The target is a Rieske domain-containing protein from Pseudomonadota.

Target sequence: MTDWTRVADEGDVTEGEPFPTEIDGVEIALYRMEGDILAMGDICTHEHVRLSTGWFEDGRIECPLHQSCFEVRTGKCVPGGPAWQDVPVYAVKIKDGEIYVKASS

Starting nanobody, numbered sequentially along the chain: EVQLVESGGGLVQPGGSLRLSCAASGRTDRIGIMAWYRQAPGKGRELVAGINPHGITGYADSVKGRFTISRDNAKNTLYLQMNSLRPEDTAVYYCAAQRGGNGRKLVLEEESFNYWGQGTLVTVSS

Predicted structure:
Amino acid sequence: MTDWTRVADEGDVTEGEPFPTEIDGVEIALYRMEGDILAMGDICTHEHVRLSTGWFEDGRIECPLHQSCFEVRTGKCVPGGPAWQDVPVYAVKIKDGEIYVKASS
Amino acid sequence: EVQLVESGGGLVQPGGSLRLSCAASGRTDRIGIMAWYRQAPGKGRELVAGINPHGITGYADSVKGRFTISRDNAKNTLYLQMNSLRPEDTAVYYCAAQRGGNGRKLVLEEESFNYWGQGTLVTVSS
Repeated sequence: MTDWTRVADEGDVTEGEPFPTEIDGVEIALYRMEGDILAMGDICTHEHVRLSTGWFEDGRIECPLHQSCFEVRTGKCVPGGPAWQDVPVYAVKIKDGEIYVKASS
Repeated sequence: EVQLVESGGGLVQPGGSLRLSCAASGRTDRIGIMAWYRQAPGKGRELVAGINPHGITGYADSVKGRFTISRDNAKNTLYLQMNSLRPEDTAVYYCAAQRGGNGRKLVLEEESFNYWGQGTLVTVSS
């Protein structure tokens, strides 16, 4: 049995548009960058707020509350904001036009 | 810190027009979706119209065809052209803004707005 969960159709996730979803109560967001589909945790590590509602630009998502910033490819916290912990990233695969994410458990 | 200041409210006859403005100041470089809400006496606050940085708009059914929302992204100024005004449009009109929401999706739930103005009164009376 695999840990892969179908979260969306490939066409639902477009460039520049964070796509909020969840797996078993864990908030996750999908991002399309340069054609790649990326999956990152959707909860800011500074405040409990969904990052996907923030400002997405140049591969970074900025938290709408206190402007903590994260690189969506790596989950790395960008220095200069109040957050100091990275956000988890998740493996992604596409099968038959559908997006699957492997959540850690 | 973002401050929103509405102007342009007043008393107008039924069938008349008003143009509301909302100037955003402070740290406005991350303001995405902006909207107008209104609150009539004794009623809850309701959406009137919203607009994102890409010019995508949404309107409450009660104002479609009569009101036009617009914005000047360079000046961070929001406008509402209100035509064919009716007594039912009497309310305090509030400007609201989201920090974020710079995609093409228009999310207009009241809870998504981070900043609110003090309101400007519009009275439509015969």

All structures and binding outcomes here were predicted computationally, and none was measured in an experiment.

## Variant 1

The starting nanobody, the first parent, received P53->R in CDR2 with N102->R and K105->F in CDR3. N102 had rested against target W55 and hydrogen-bonded to the backbone of target F56, K105 had grazed target E17, and P53 had made no steady contact.

When these edits were introduced, predicted binding weakened. The variant could not be placed confidently on the target, and no single edit could be blamed.

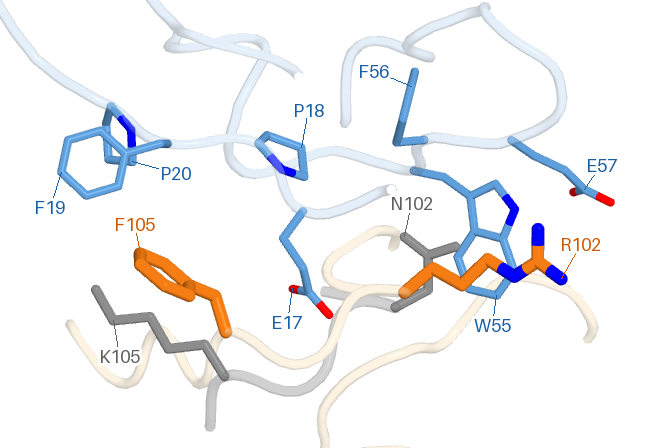
N102->R and K105->F near target E17, W55 and F56, with old side chains gray, new ones orange and target residues blue. Dashes in these pictures mark polar contacts in a single prediction; only those that persist from model to model count as bonds in the text.

## Variant 2

R99->F, G100->H and G101->H altered consecutive CDR3 residues. R99 had lain against target P64 and Q67, G100 had brushed target T53, G54 and W55, and G101 had formed backbone-to-backbone hydrogen bonds with target T53 and G54.

Placed in the parent, these edits shifted predicted binding unfavorably. No reliable pose emerged. Rings replacing glycines may have kept the two backbones apart.

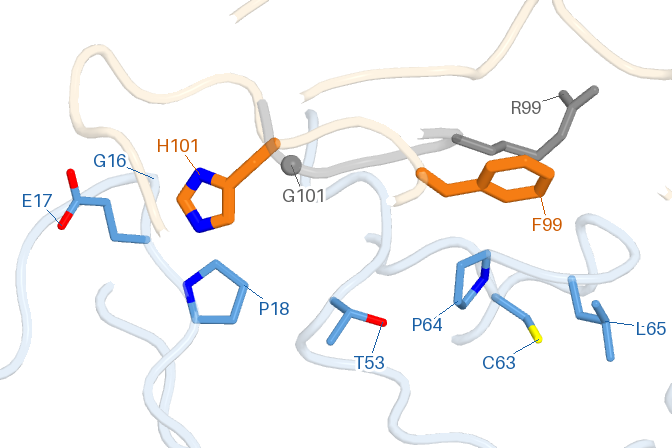
R99->F and G101->H near target T53, P64 and L65.

## Variant 3

G32->A added a methyl group in CDR1, where the glycine had only skimmed target W55.

The predicted result was a setback, with no dependable binding geometry. So light a contact does not explain this, though the loop may need glycine's small size or backbone freedom.

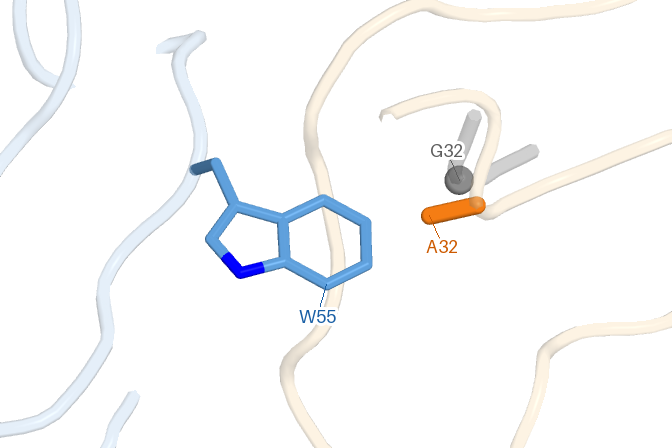
G32->A beside target W55.

## Variant 4

E111->R reversed the charge of a CDR3 residue with no lasting target contact.

When it entered the parent, predicted binding was essentially unchanged, and the edit was not kept. R111 did not engage the target either, which probably explains its neutrality. Elsewhere, binder R99 gained a salt bridge to target E62.

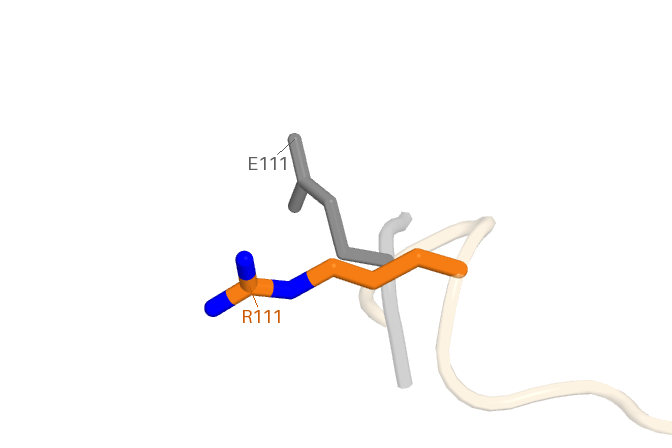
E111->R, with no target residue close enough to be drawn.

## Variant 5

I31->V shortened a CDR1 residue that had grazed target W55, while G101->L enlarged the glycine bonded to the backbone of target T53 and G54.

The pair moved predicted binding in an unfavorable direction and left the pose uncertain. As in variant 2, a side chain at 101 may have obstructed backbone pairing, although neither edit was isolated.

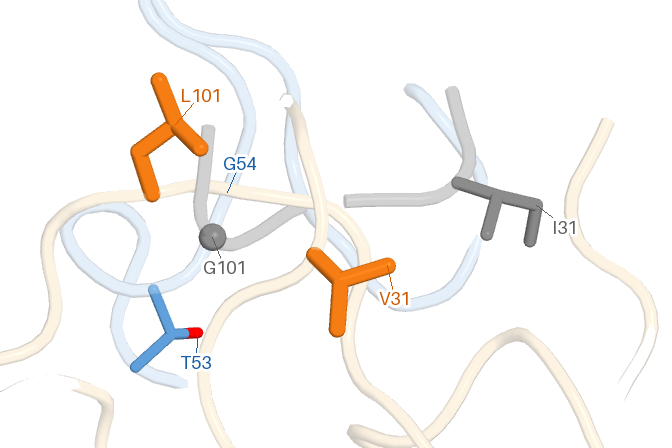
G101->L and I31->V with target T53 and G54.

## Variant 6

Q98->F joined N102->R and K105->F. Q98 had lacked a steady partner, N102 had engaged target W55 and F56, and K105 had just reached target E17.

In sum, this was a predicted setback, without a trustworthy pose. The two edits shared with variant 1 were plausible causes, but these variants could not separate them.

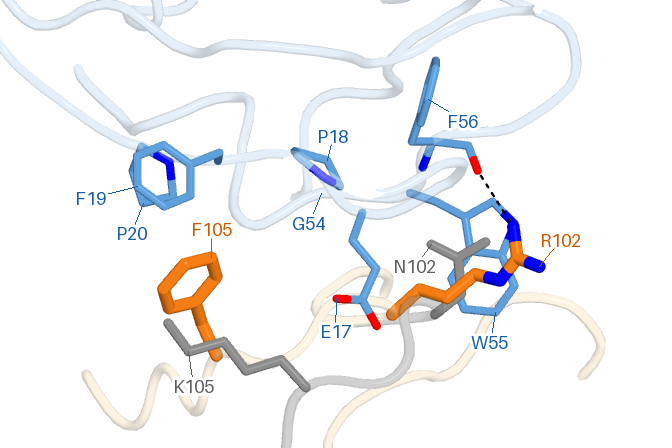
N102->R and K105->F near target E17, W55 and F56.

## Variant 7

D29->P, N102->Y and G103->V came together. N102 had contacted target W55 and F56, while D29 had lightly touched target W55, and G103 target G16 and E17.

With these edits in the parent, modelled binding weakened and no clear placement was found. Proline and valine both restrict the backbone, so altered loop shapes may have contributed.

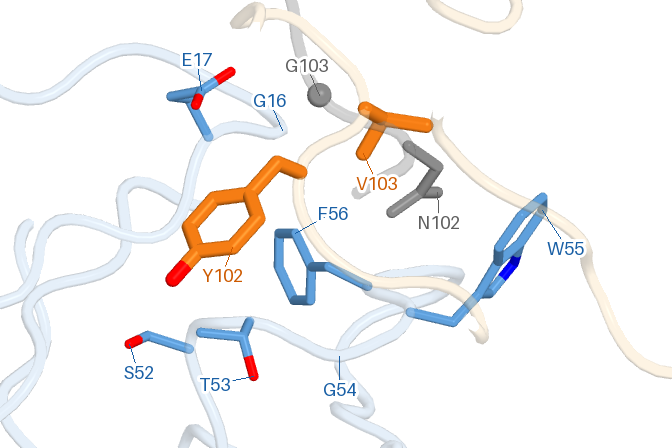
N102->Y and G103->V, overlaid on the parent's pose, near target G16, E17, W55 and F56.

## Variant 8

N102->R was combined with K105->D and V107->T. N102 had sat against target W55 and F56, K105 had brushed target E17, and V107 had held no regular contact.

These edits shifted computed binding unfavorably, and the pose was unresolved. Aspartate near the acidic target E17 could have been repelled, though its effect was not isolated.

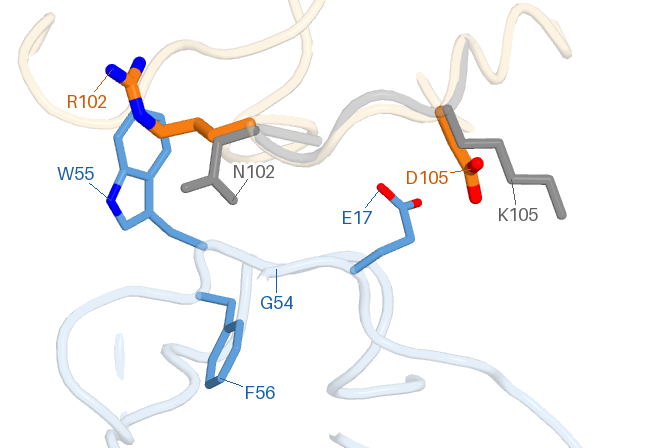
N102->R and K105->D, overlaid on the parent's pose, near target E17, W55 and F56.

## Variant 9

N102->F alone replaced the amide that had leaned on target W55 and bonded to the backbone of target F56.

The prediction was a setback, with no convincing complex. Phenylalanine's side chain cannot make that hydrogen bond, suggesting that this target strand prefers a polar partner.

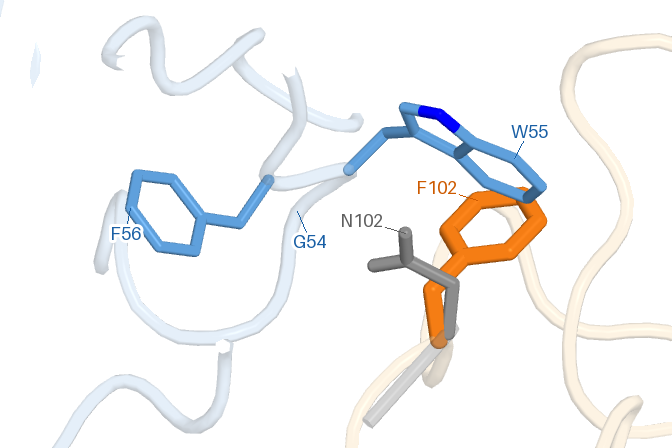
N102->F, overlaid on the parent's pose, beside target G54, W55 and F56.

## Variant 10

P53->R and N102->R were paired. P53 had no steady partner, whereas N102 had met target W55 and F56.

When both were introduced, predicted binding stayed about the same, and the parent was retained. R53 lay against target W55, while R102 kept the F56 backbone bond and contacted target W55 and E57. Binder R99 gained a salt bridge to target E62 but lost its packing against P64.

Arginine could apparently do asparagine's job here. Variant 1 differed only by K105->F, which implicates that edit in its decline.

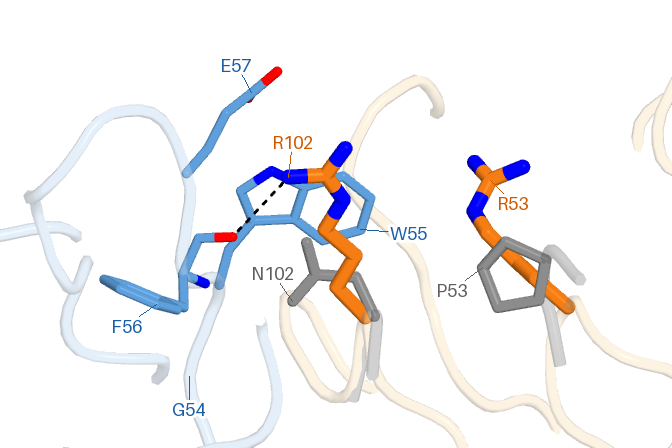
N102->R and P53->R near target W55, F56 and E57.

## Variant 11

R30->L accompanied N102->D. R30 in CDR1 had rested on target W55 and E62 and formed salt bridges with E57 and E62. N102 had engaged target W55 and F56.

Placed in the parent, the pair shifted predicted binding unfavorably, leaving no credible pose. Removing a positive charge and adding a negative one probably suited this acidic patch poorly.

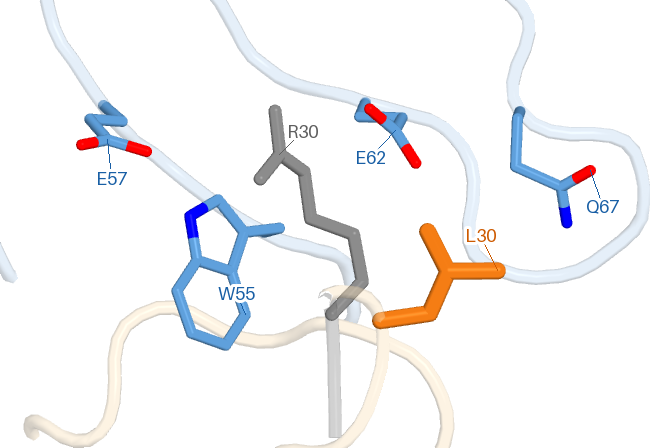
R30->L, overlaid on the parent's pose, near target W55, E57 and E62.

## Variant 12

Q98->R lengthened a CDR3 side chain that had made no consistent target contact.

The predicted result was an improvement, and this variant became the parent. R98 packed against target T53 and hydrogen-bonded to its backbone, while binder R30 lost its packing against target E62 but kept the salt bridge. Arginine's reach probably allowed a bond that glutamine could not sustain.

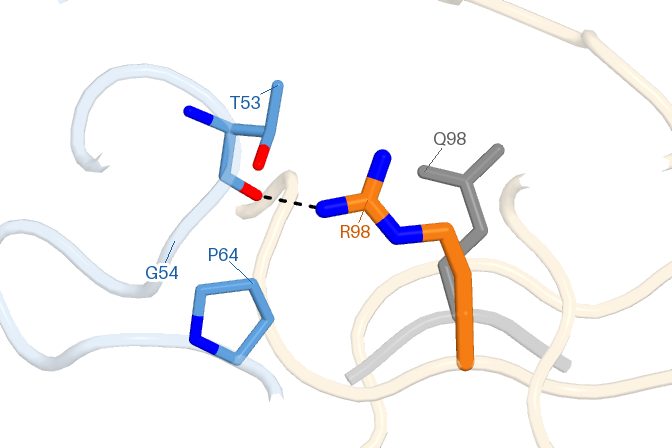
Q98->R near target T53, G54 and P64.

## Variant 13

P53->R was paired with N114->R in CDR3. P53 still had no steady contact, and N114 had only skimmed target P64 and L65.

When these edits entered the parent, predicted binding improved, and both were carried forward. R53 settled against target W55, while R114 lay on target L65 and bonded to its backbone. Either long side chain, or both, may have helped by widening the interface.

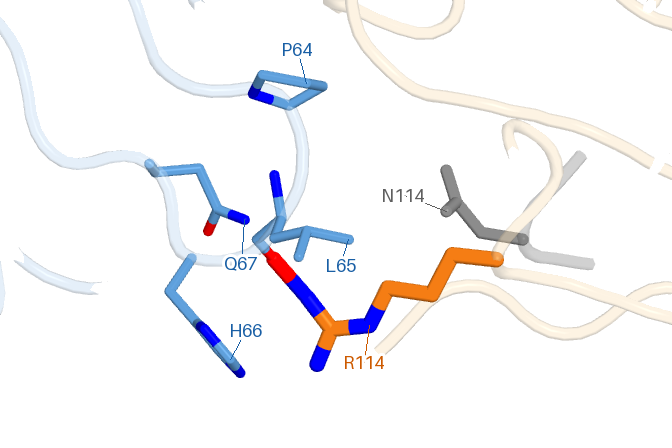
N114->R near target P64, L65, H66 and Q67.

## Variant 14

R30->V, R98->E and G100->Y were made together. R30 had contacted target W55, E57 and E62, R98 had bonded to target T53, and G100 had grazed target T53 through W55.

These edits shifted predicted binding very unfavorably, and the nanobody had no well-defined position. Losing both arginines' polar contacts and crowding the loop with tyrosine could each have contributed.

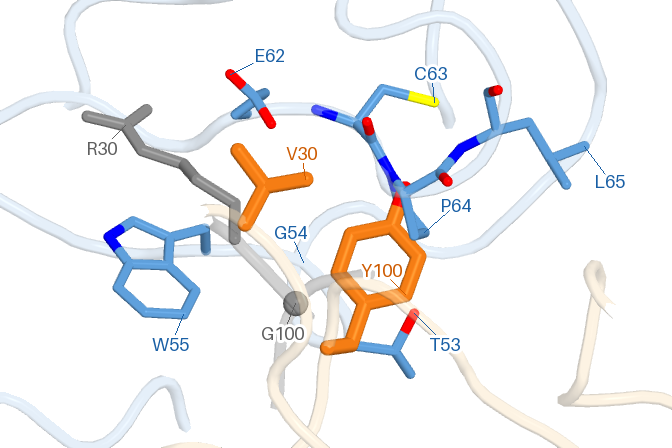
G100->Y and R30->V, overlaid on the parent's pose, near target T53, W55 and E62.

## Variant 15

R30->T came with G100->D and N102->M. R30 had paired with target E57 and E62, G100 had brushed target T53 through W55, and N102 had bonded to target F56.

Overall, this was a large predicted setback, with no reliable pose. Threonine cannot form salt bridges and methionine's side chain cannot donate a hydrogen bond, so several anchors were probably lost at once.

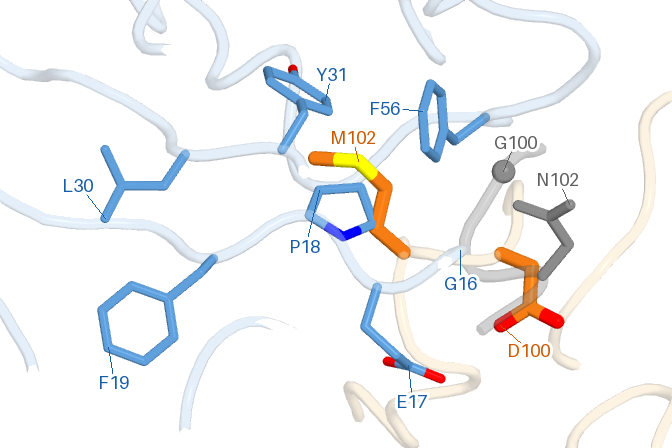
N102->M and G100->D, overlaid on the parent's pose, near target E17, F19 and F56.

## Variant 16

R98->N shortened the residue bonded to the backbone of target T53, and G100->F put a ring where glycine had skimmed target T53 through W55.

With both in the parent, computed binding weakened greatly and the pose became uncertain. Asparagine may have been too short to reach, and phenylalanine too large to fit.

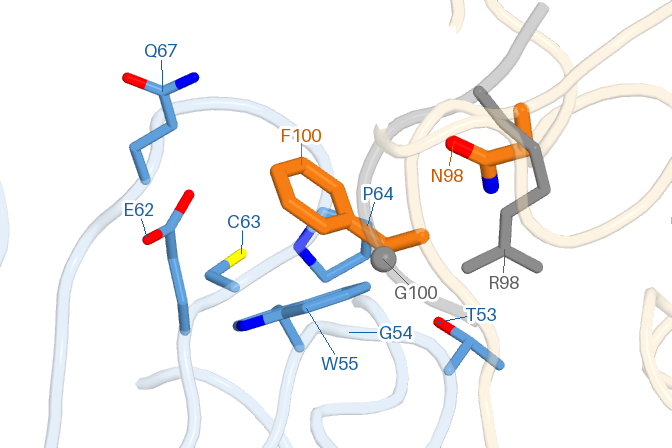
G100->F and R98->N near target T53, G54, W55 and P64.

## Variant 17

R98->H, N102->R and G103->L were combined. R98 and N102 had bonded to the backbones of target T53 and F56 respectively, and G103 had lightly touched target G16 and E17.

The combination moved predicted binding sharply downward, without a dependable placement. Since variant 10 had tolerated R102, the edits at 98 and 103 were the likelier causes, though the background differed.

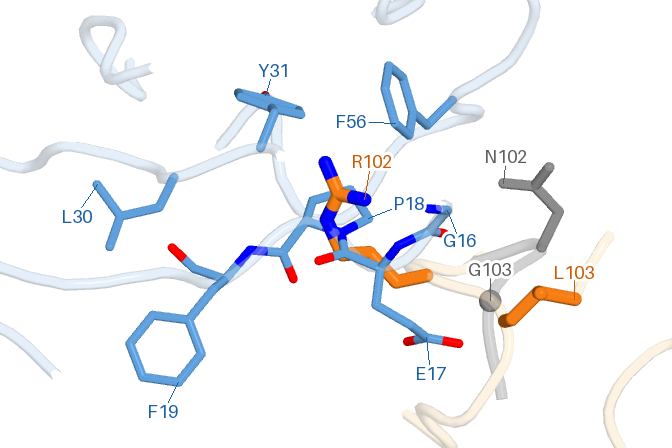
N102->R and G103->L, overlaid on the parent's pose, near target G16, E17 and F56.

## Variant 18

N102->V and R104->V accompanied the reversion R114->N. N102 and R114 had bonded to the backbones of target F56 and L65 respectively, and R104's own backbone had bonded to target E17.

The predicted outcome was a large setback, with no clear binding geometry. Valine's lack of a polar side chain at 102 and the shorter reach at 114 may both have mattered, as may the lost positive charges.

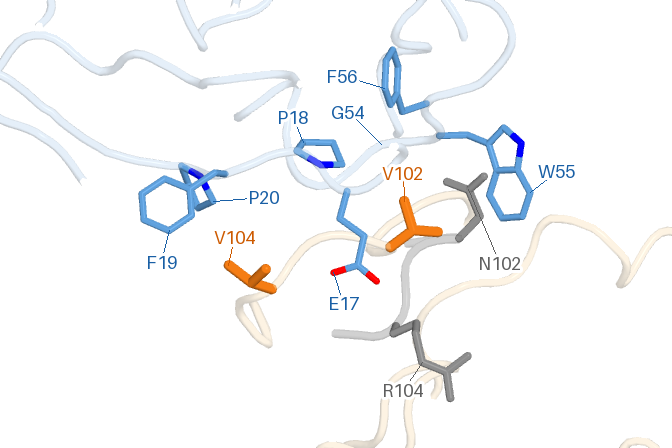
N102->V and R104->V near target E17, W55 and F56.

## Variant 19

R53->L was combined with S112->L and Y115->H in CDR3. R53 had lain against target W55, S112 had no steady partner, and Y115 had grazed target Q67.

When these edits were introduced, predicted binding improved greatly, and all were kept. L53 stayed against target W55, L112 packed against target T53, and H115 made no lasting contact. Binder R99 gained a salt bridge to target E62 and binder R104 settled against target E17, while R114 lost its bond to the target L65 backbone. Nonpolar packing by the leucines is a plausible reason, but no edit was tested alone.

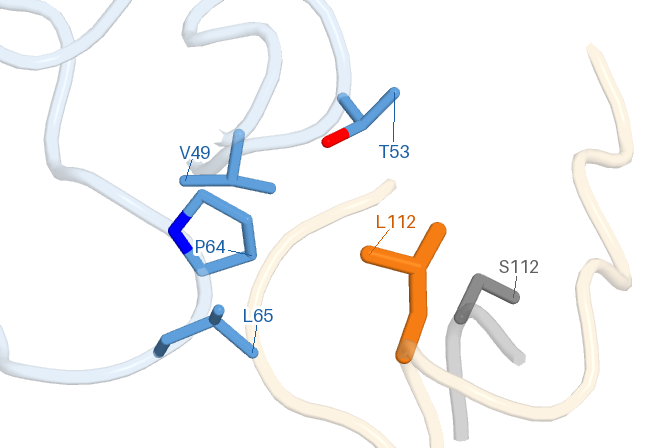
S112->L near target V49, T53, P64 and L65.

## What the predictions favor

Variant 19 was the best design, predicted to bind far better than the start and with a confidently modelled interface. Its net edits were P53->L, Q98->R, S112->L, N114->R and Y115->H.

Final sequence: EVQLVESGGGLVQPGGSLRLSCAASGRTDRIGIMAWYRQAPGKGRELVAGINLHGITGYADSVKGRFTISRDNAKNTLYLQMNSLRPEDTAVYYCAARRGGNGRKLVLEEELFRHWGQGTLVTVSS

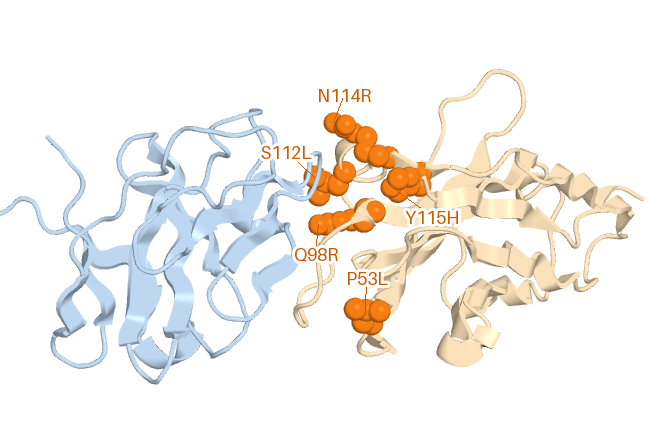
The final complex, with the target pale blue, the binder pale orange and side chains that differ from the start as orange spheres.

The predictions favor arginines facing the target's acidic residues. In the final model, binder R30 paired with target E57 and E62, R99 with target E62, and R114 with target E47.

They also favor hydrogen bonds to the target's backbone: a long donor at binder position 98 for target T53, glycine at 101 for target T53 and G54, and a polar donor at 102 for target F56. Asparagine served at 102, and arginine was tolerated in one setting. Leucines at binder positions 53 and 112 supplied packing against target W55 and T53 respectively, although only Q98->R showed a predicted gain on its own.

The predictions argue against alanine at binder position 32 and phenylalanine at 102 or 105. Less directly, since those edits came in groups, they also argue against enlarging binder G100, G101 or G103, or giving up the arginines that meet the target's glutamates and backbone.